The target is a transcriptional regulator from Erythrobacteraceae, possibly a single domain of it. The site spans helices and adjoining loops, mixing small and nonpolar side chains with charged ones.

Target sequence: MDVRTRLATNMKALRKARGWSQEALADEAGLDRTYVSGIERKVKNPTITVIERIAVALGCPLGELLD

Starting nanobody (VHH): QVQLVESGGGLVQAGGSLRLSCAASGNIRNIFAMGWYRQTPGSQRELVATIRYGSGGYAGNTNYVDSVKGRFTISGDNAKNTVYLQMSSLKPEDTAVYYCNLIKPDYSEGKVDDYWGQGTQVTVSS

In silico complex, binder last:
Amino acid sequence: MDVRTRLATNMKALRKARGWSQEALADEAGLDRTYVSGIERKVKNPTITVIERIAVALGCPLGELLD
Amino acid sequence: QVQLVESGGGLVQAGGSLRLSCAASGNIRNIFAMGWYRQTPGSQRELVATIRYGSGGYAGNTNYVDSVKGRFTISGDNAKNTVYLQMSSLKPEDTAVYYCNLIKPDYSEGKVDDYWGQGTQVTVSS
């Protein structure tokens, strides 16, 4: 399984469980909405530091995003 | 396919209580979360509460919209594949159609599937 597919799917599931749009997640993580959209469309390859910011915003460990 | 059947709605006076149930059936492997949303006419559907599904069943990870914190409790029963919303201290502004939601990741397609119940009306009179 491609890691970008795993990240995109997990990130989308986690934000939906919080009732968050892509924009709400982007605001919480300090990212641009189009960058969040790009991750979910698997056209971005974010750094580990960006992934950690997303994990902090979602209140989950890194492993939940990547596994 | 996933089917969600809601029950427990109705008319209740302000300050009263109701318990909503949502039974899931069909292809219910790999559930990520279940929850309740509500909608009034002319508004968008809003999240009320969610509960995460973990290994071995419904986990303790819950989420509530601020307006229901302390009044509503979401819980689950693994044996029945059912989630509940216990609503207490009901207010007229809680009047809405309540929808059960189930979130299921599809890693083969890179998607997250949403499933919705038909909705159950909750009416709180003053």

Numbering is sequential along each chain, not by an antibody scheme. All structures and outcomes here are computed predictions, and none is measured at the bench.

## Trial 1: E109R

Predicted annotation for the binder: E109R makes it bind the target about as well. Either side chain at this CDR3 position only grazes target K42, which may be why reversing the charge matters little. The starting sequence remains the working design.

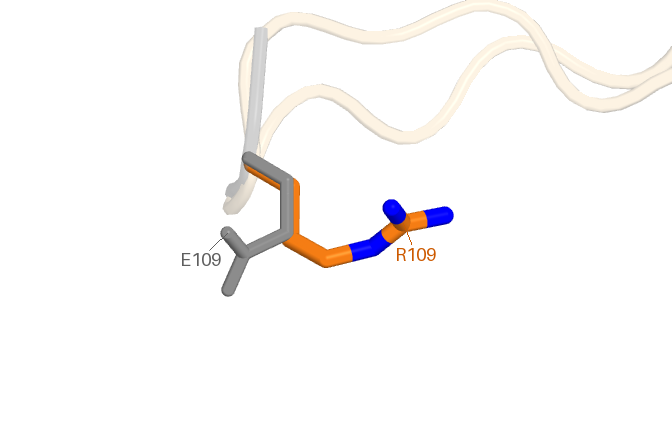
E109R, with the old side chain gray and the new one orange; target residues, blue in other close-ups, are too distant to be drawn. Each close-up shows one of several predicted models, with close polar atoms joined by dashes; the text follows the consensus of the predictions, so the two can differ.

## Trial 2: A33I, I103E, Y107D

Introduced together, A33I, I103E and Y107D severely compromise predicted affinity, leaving no reliable pose. In the working design, binder I103 rests on target K16 and A17, A33 skims A17, and Y107 lies against target M1, T9 and N10, hydrogen-bonding to N10. Carboxylates plausibly suit these packing roles poorly, though no swap is isolated.

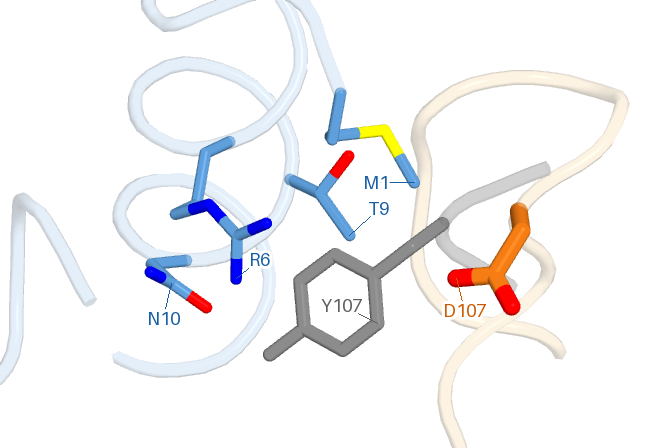
Y107D laid onto the earlier pose, with target M1, R6, T9 and N10.

## Trial 3: A33K, Y107H

Once A33K and Y107H are introduced, the nanobody is modelled as a far weaker binder, with no dependable placement. Lysine may crowd CDR1 near target A17, while histidine offers a smaller ring to target N10.

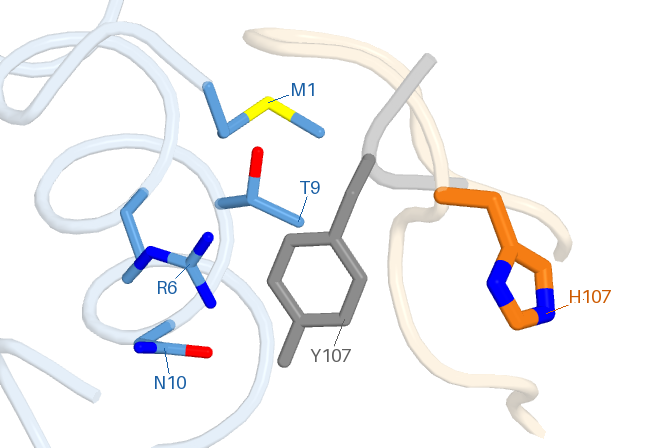
Y107H laid onto the earlier pose, with target M1, R6, T9 and N10.

## Trial 4: R52K, Y107H

With R52K and Y107H, the binder is predicted to rank below the working design. K52 in CDR2 keeps the salt bridge to target E64. H107 still hydrogen-bonds to target N10 but no longer packs against it. A pose survives Y107H here, suggesting that A33K contributes to the larger loss in trial 3.

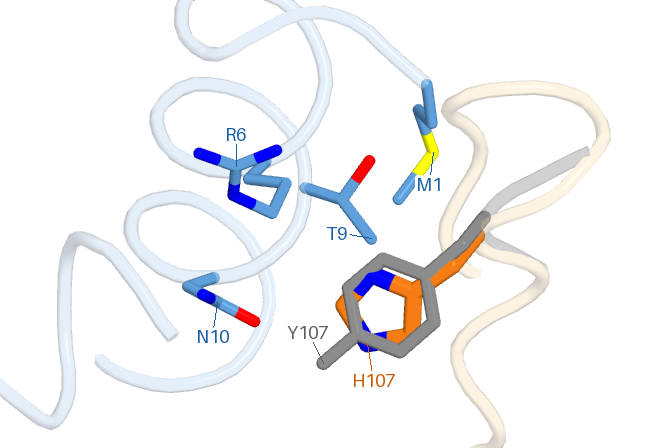
Y107H with target M1, R6, T9 and N10.

## Trial 5: I103F, Y107N

The pair I103F and Y107N is computed to be strongly unfavorable for binding, and the docking becomes uncertain. Phenylalanine may be too bulky against target K16 and A17, and asparagine lacks the broad face that tyrosine lays over target M1, T9 and N10.

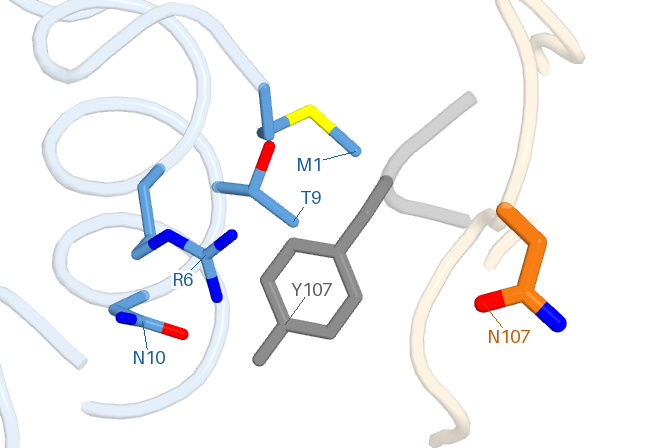
Y107N laid onto the earlier pose, with target M1, R6, T9 and N10.

## Trial 6: R52I, Y107I, V112I

Predicted annotation: R52I, Y107I and V112I make the nanobody bind far worse. No trustworthy pose emerges. The swaps remove the charge facing target E64 and the ring beside target N10, and enlarge a CDR3 valine nestled among target T9, K12, A13 and K16. Their effects cannot be separated.

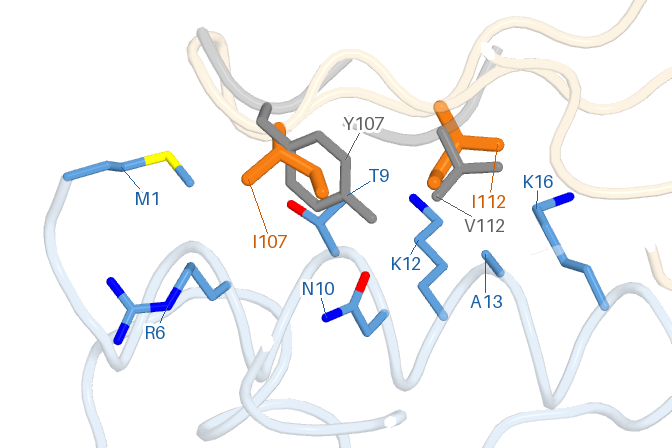
Y107I and V112I with target M1, R6, T9, N10, K12, A13 and K16.

## Trial 7: R52V

Introduced into the binder, R52V improves predicted affinity. Valine gives up the salt bridge to target E64 and only brushes target A17, which also loses its packing with binder F32. However, binder Y58 now settles on target L14 and C60 and hydrogen-bonds to the backbone of target L58. Removing the long arginine plausibly makes room for this ring. R52V enters the working design.

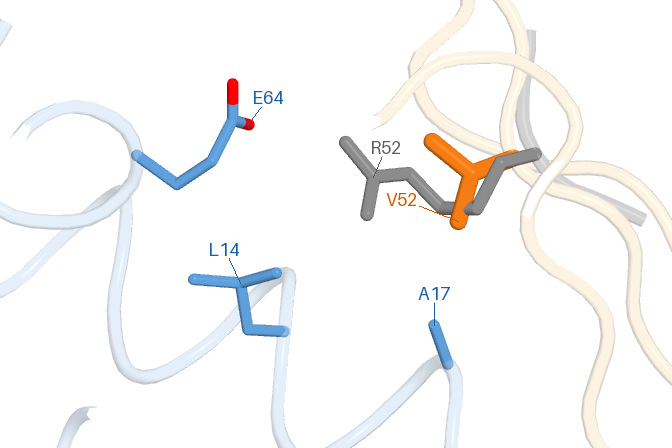
R52V with target L14, A17 and E64.

## Trial 8: P105H, Y107S

Once P105H and Y107S are introduced, the expected binding weakens. H105 in CDR3 reaches target T9, N10 and A13, where proline only skirts T9. But S107 retains just a glancing contact with target M1, and binder I103 leaves target A13. The new packing apparently fails to repay these losses.

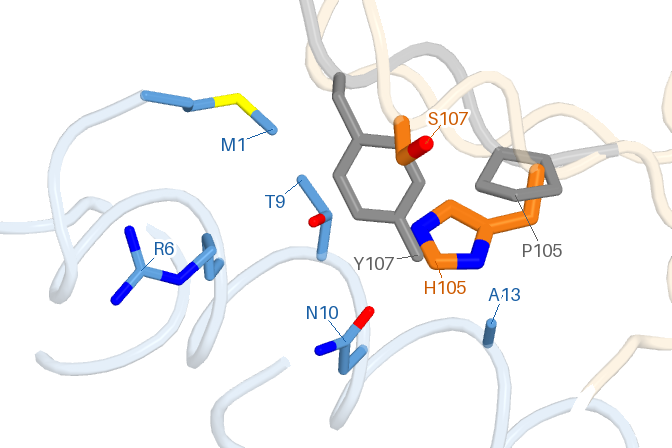
Y107S and P105H with target M1, R6, T9, N10 and A13.

## Trial 9: Y107L, G110D

With Y107L and G110D, predicted binding falls below that of the working design. D110 in CDR3 adds a hydrogen bond to target T9 and a salt bridge to target K42, while L107 holds only T9. Losing tyrosine's contacts with target M1 and N10 may outweigh the polar gains.

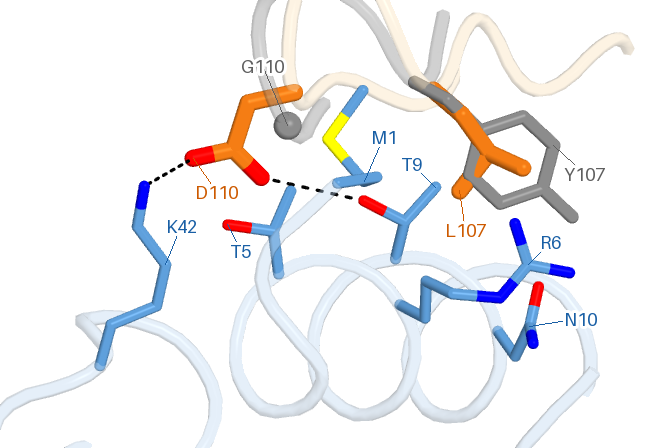
Y107L and G110D with target M1, T5, R6, T9, N10 and K42.

## Trial 10: T50M, Y107L, G110D

Together, T50M, Y107L and G110D are unfavorable for modelled binding. M50 in CDR2 still touches target A17 but lacks the hydroxyl that bonds to its backbone, and binder N63 comes off target R18. D110 again pairs with target K42, while L107 meets target T5 and T9 but misses M1 and N10.

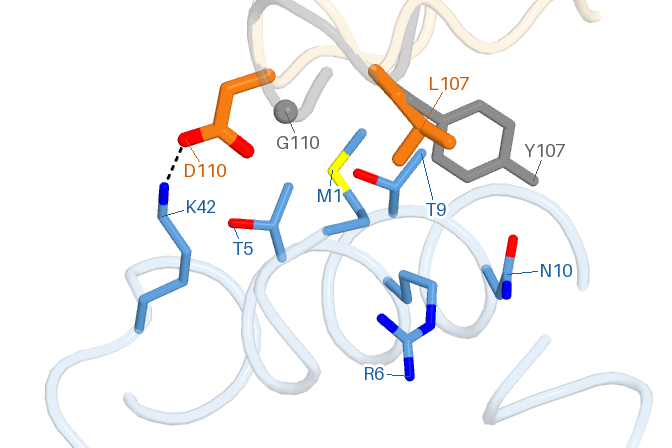
Y107L and G110D with target M1, T5, R6, T9, N10 and K42.

## Trial 11: Y58K, V112L, D114F

Predicted annotation: Y58K, V112L and D114F make binding far worse, with no credible pose. The binder loses the ring covering target L14, C60, P61 and E64, along with the CDR3 carboxylate paired with target K16. Leucine may also overfill the valine's place by target A13.

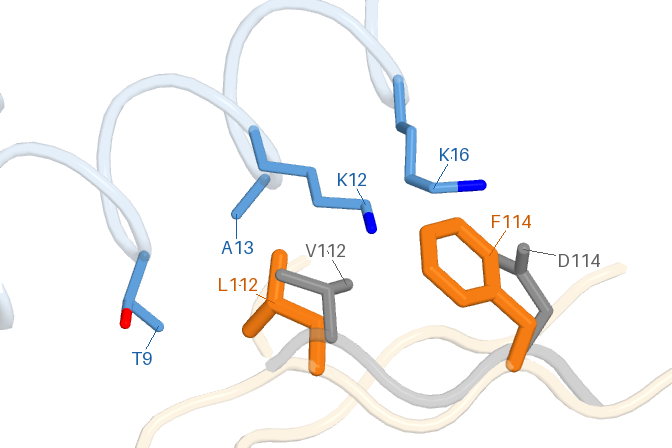
V112L and D114F laid onto the earlier pose, with target T9, K12, A13 and K16.

## Trial 12: Y53W, K111D

Introduced together, Y53W and K111D give a higher computed affinity. Binder K111 only grazes target T9, whereas D111 forms a salt bridge with target K12. Neither ring at CDR2 position 53 holds a steady contact, so charge matching is the likelier cause, though it is not isolated. The gain comes despite lost contacts from binder Y58, I103 and V112 to target L58, A13 and T9, respectively. Both swaps are carried forward.

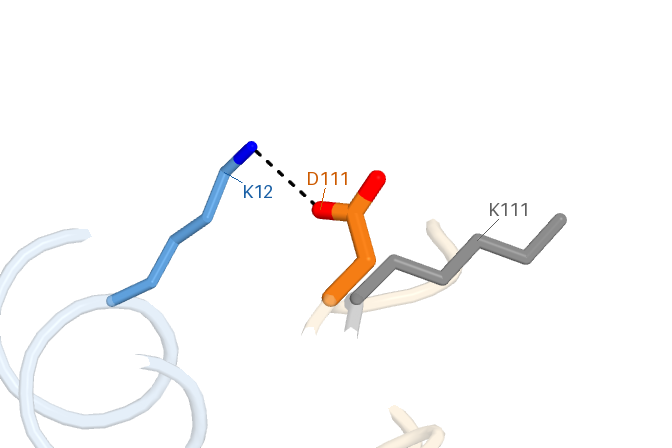
K111D with target K12.

## Trial 13: T50Y, G110S, V112Q

Once T50Y, G110S and V112Q are introduced, the nanobody is predicted to be a much weaker binder and cannot be placed reliably. Tyrosine may not fit where threonine bonds to the backbone of target A17, and glutamine puts a polar group into the packing around target A13. Serine's share is unclear.

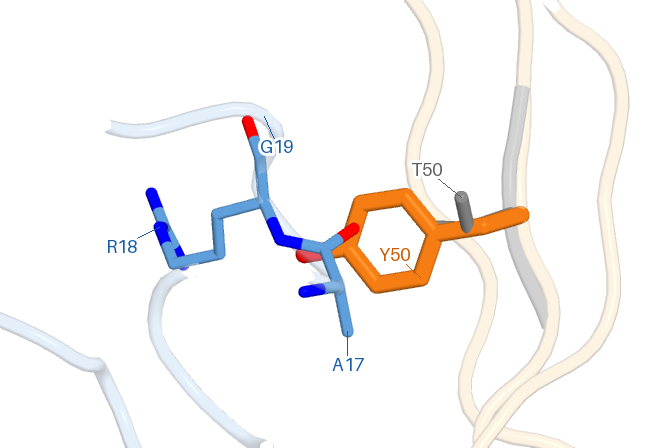
T50Y laid onto the earlier pose, with target A17, R18 and G19.

## Trial 14: I28T

With I28T, the binder is expected to rank alongside the working design. This CDR1 position makes no lasting target contact with either side chain, and the swap is not kept.

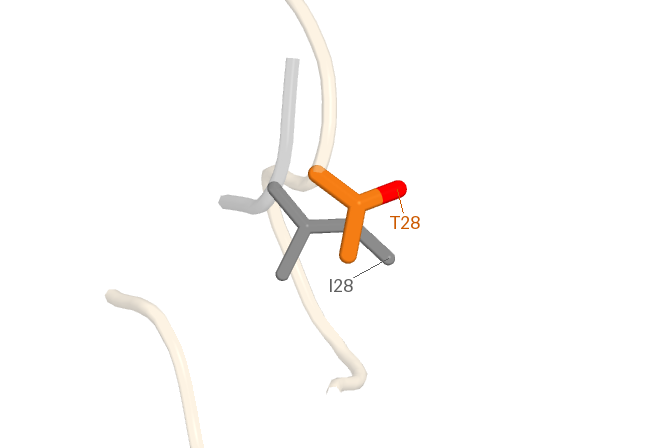
I28T, with no target residue near enough to be drawn.

## Trial 15: Y58H

Y58H is unfavorable for predicted binding. Tyrosine spans target L14, C60, P61 and E64 and bonds to the G59 backbone. Histidine packs only against C60 and hydrogen-bonds to E64. Despite new contacts from binder F32 and N63, the smaller ring seems to cover too little of this patch.

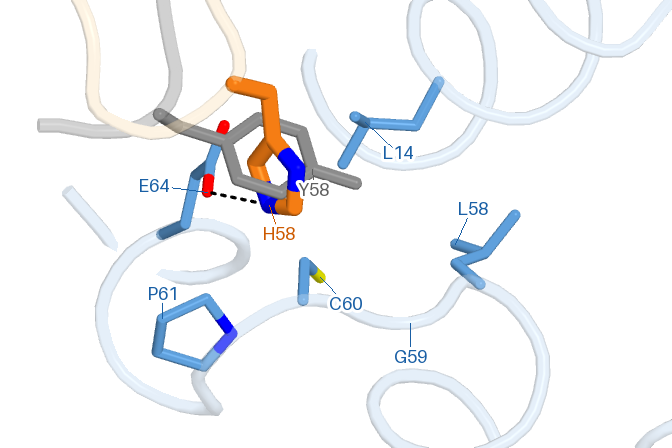
Y58H with target L14, L58, G59, C60, P61 and E64.

## Trial 16: E109P, D111L

Predicted annotation: E109P and D111L make the nanobody bind far worse, leaving its pose unresolved. Leucine cannot form the salt bridge to target K12, and proline may distort CDR3 near target K42.

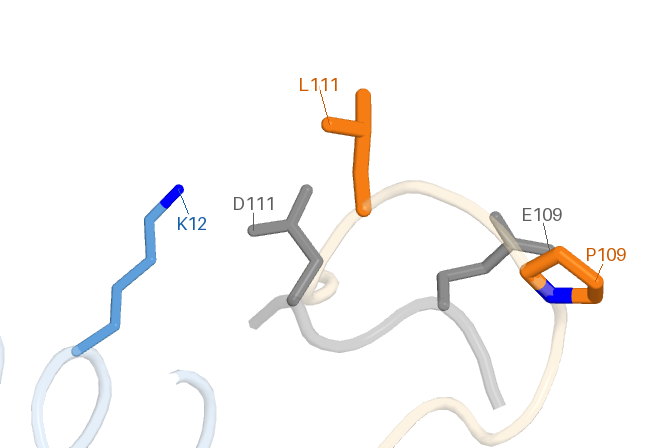
D111L and E109P laid onto the earlier pose, with target K12.

## Trial 17: E109R, D114E

Introduced into the binder, E109R and D114E raise modelled affinity. The longer E114 keeps the salt bridge to target K16 and also packs against it, as binder V112 lets go. Binder I103 regains target A13, and the G110 backbone bonds to target K42. R109 remains peripheral and is neutral alone in trial 1, which points tentatively to D114E. Both join the working design.

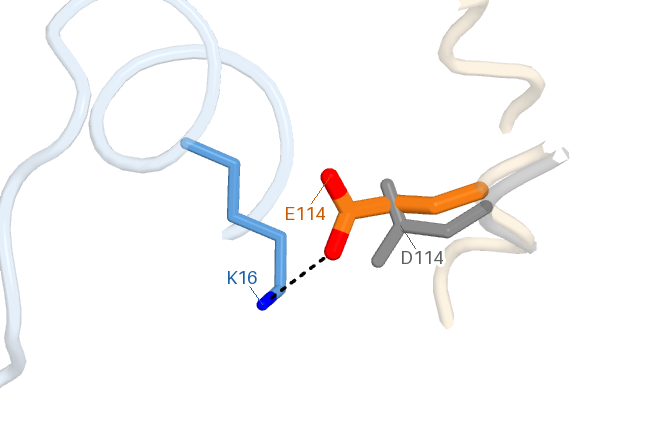
D114E with target K16.

## Trial 18: T50S, P105Y, G110S

Once T50S, P105Y and G110S are introduced, the nanobody is predicted to be a tighter binder. Y105 lies on target T9 and A13 and hydrogen-bonds to N10, while binder Y107 gives up T9 and N10. S50 preserves the bond to the target A17 backbone, and the S110 backbone still bonds to target K42. The new ring is a plausible but unisolated cause. All three swaps are kept.

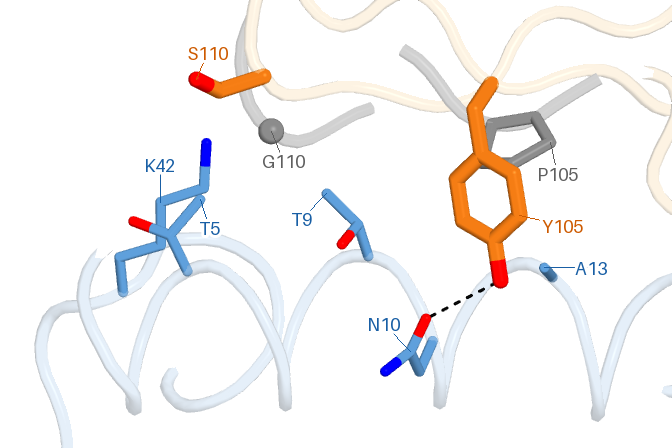
G110S and P105Y with target T5, T9, N10, A13 and K42.

## Final design

The best design carries T50S, R52V, Y53W, P105Y, E109R, G110S, K111D and D114E. Its predicted binding is far better than at the start, and its interface is modelled with confidence.

Final sequence: QVQLVESGGGLVQAGGSLRLSCAASGNIRNIFAMGWYRQTPGSQRELVASIVWGSGGYAGNTNYVDSVKGRFTISGDNAKNTVYLQMSSLKPEDTAVYYCNLIKYDYSRSDVDEYWGQGTQVTVSS

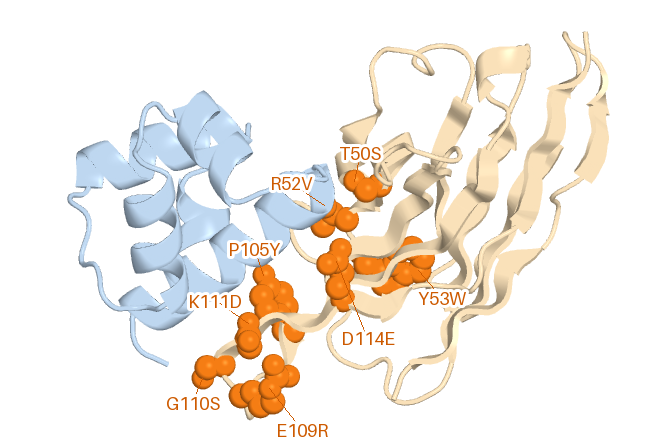
The final complex, target pale blue and binder pale orange, with side chains that differ from the start as orange spheres.

## What this target wants

The predictions favor tyrosines on two patches: binder Y58 over target L14, C60 and P61, and binder Y105 or Y107 at target T9 and N10. Valine at binder position 52 appears to let Y58 settle, even at the cost of a salt bridge. Acidic side chains at 111 and 114 suit target K12 and K16.

Between these anchors, binder F32, I103 and V112 supply nonpolar packing around target A13. A small hydroxyl side chain at binder position 50 bonds to the target A17 backbone, and framework Y37, L47 and N63 hold the target stretch from K16 to G19.

The predictions disfavor histidine at binder position 58. They also argue against replacing Y107, removing the acids at 111 or 114, or adding bulk at 33, 50, 103 or 112, although those cautions rest on combined swaps.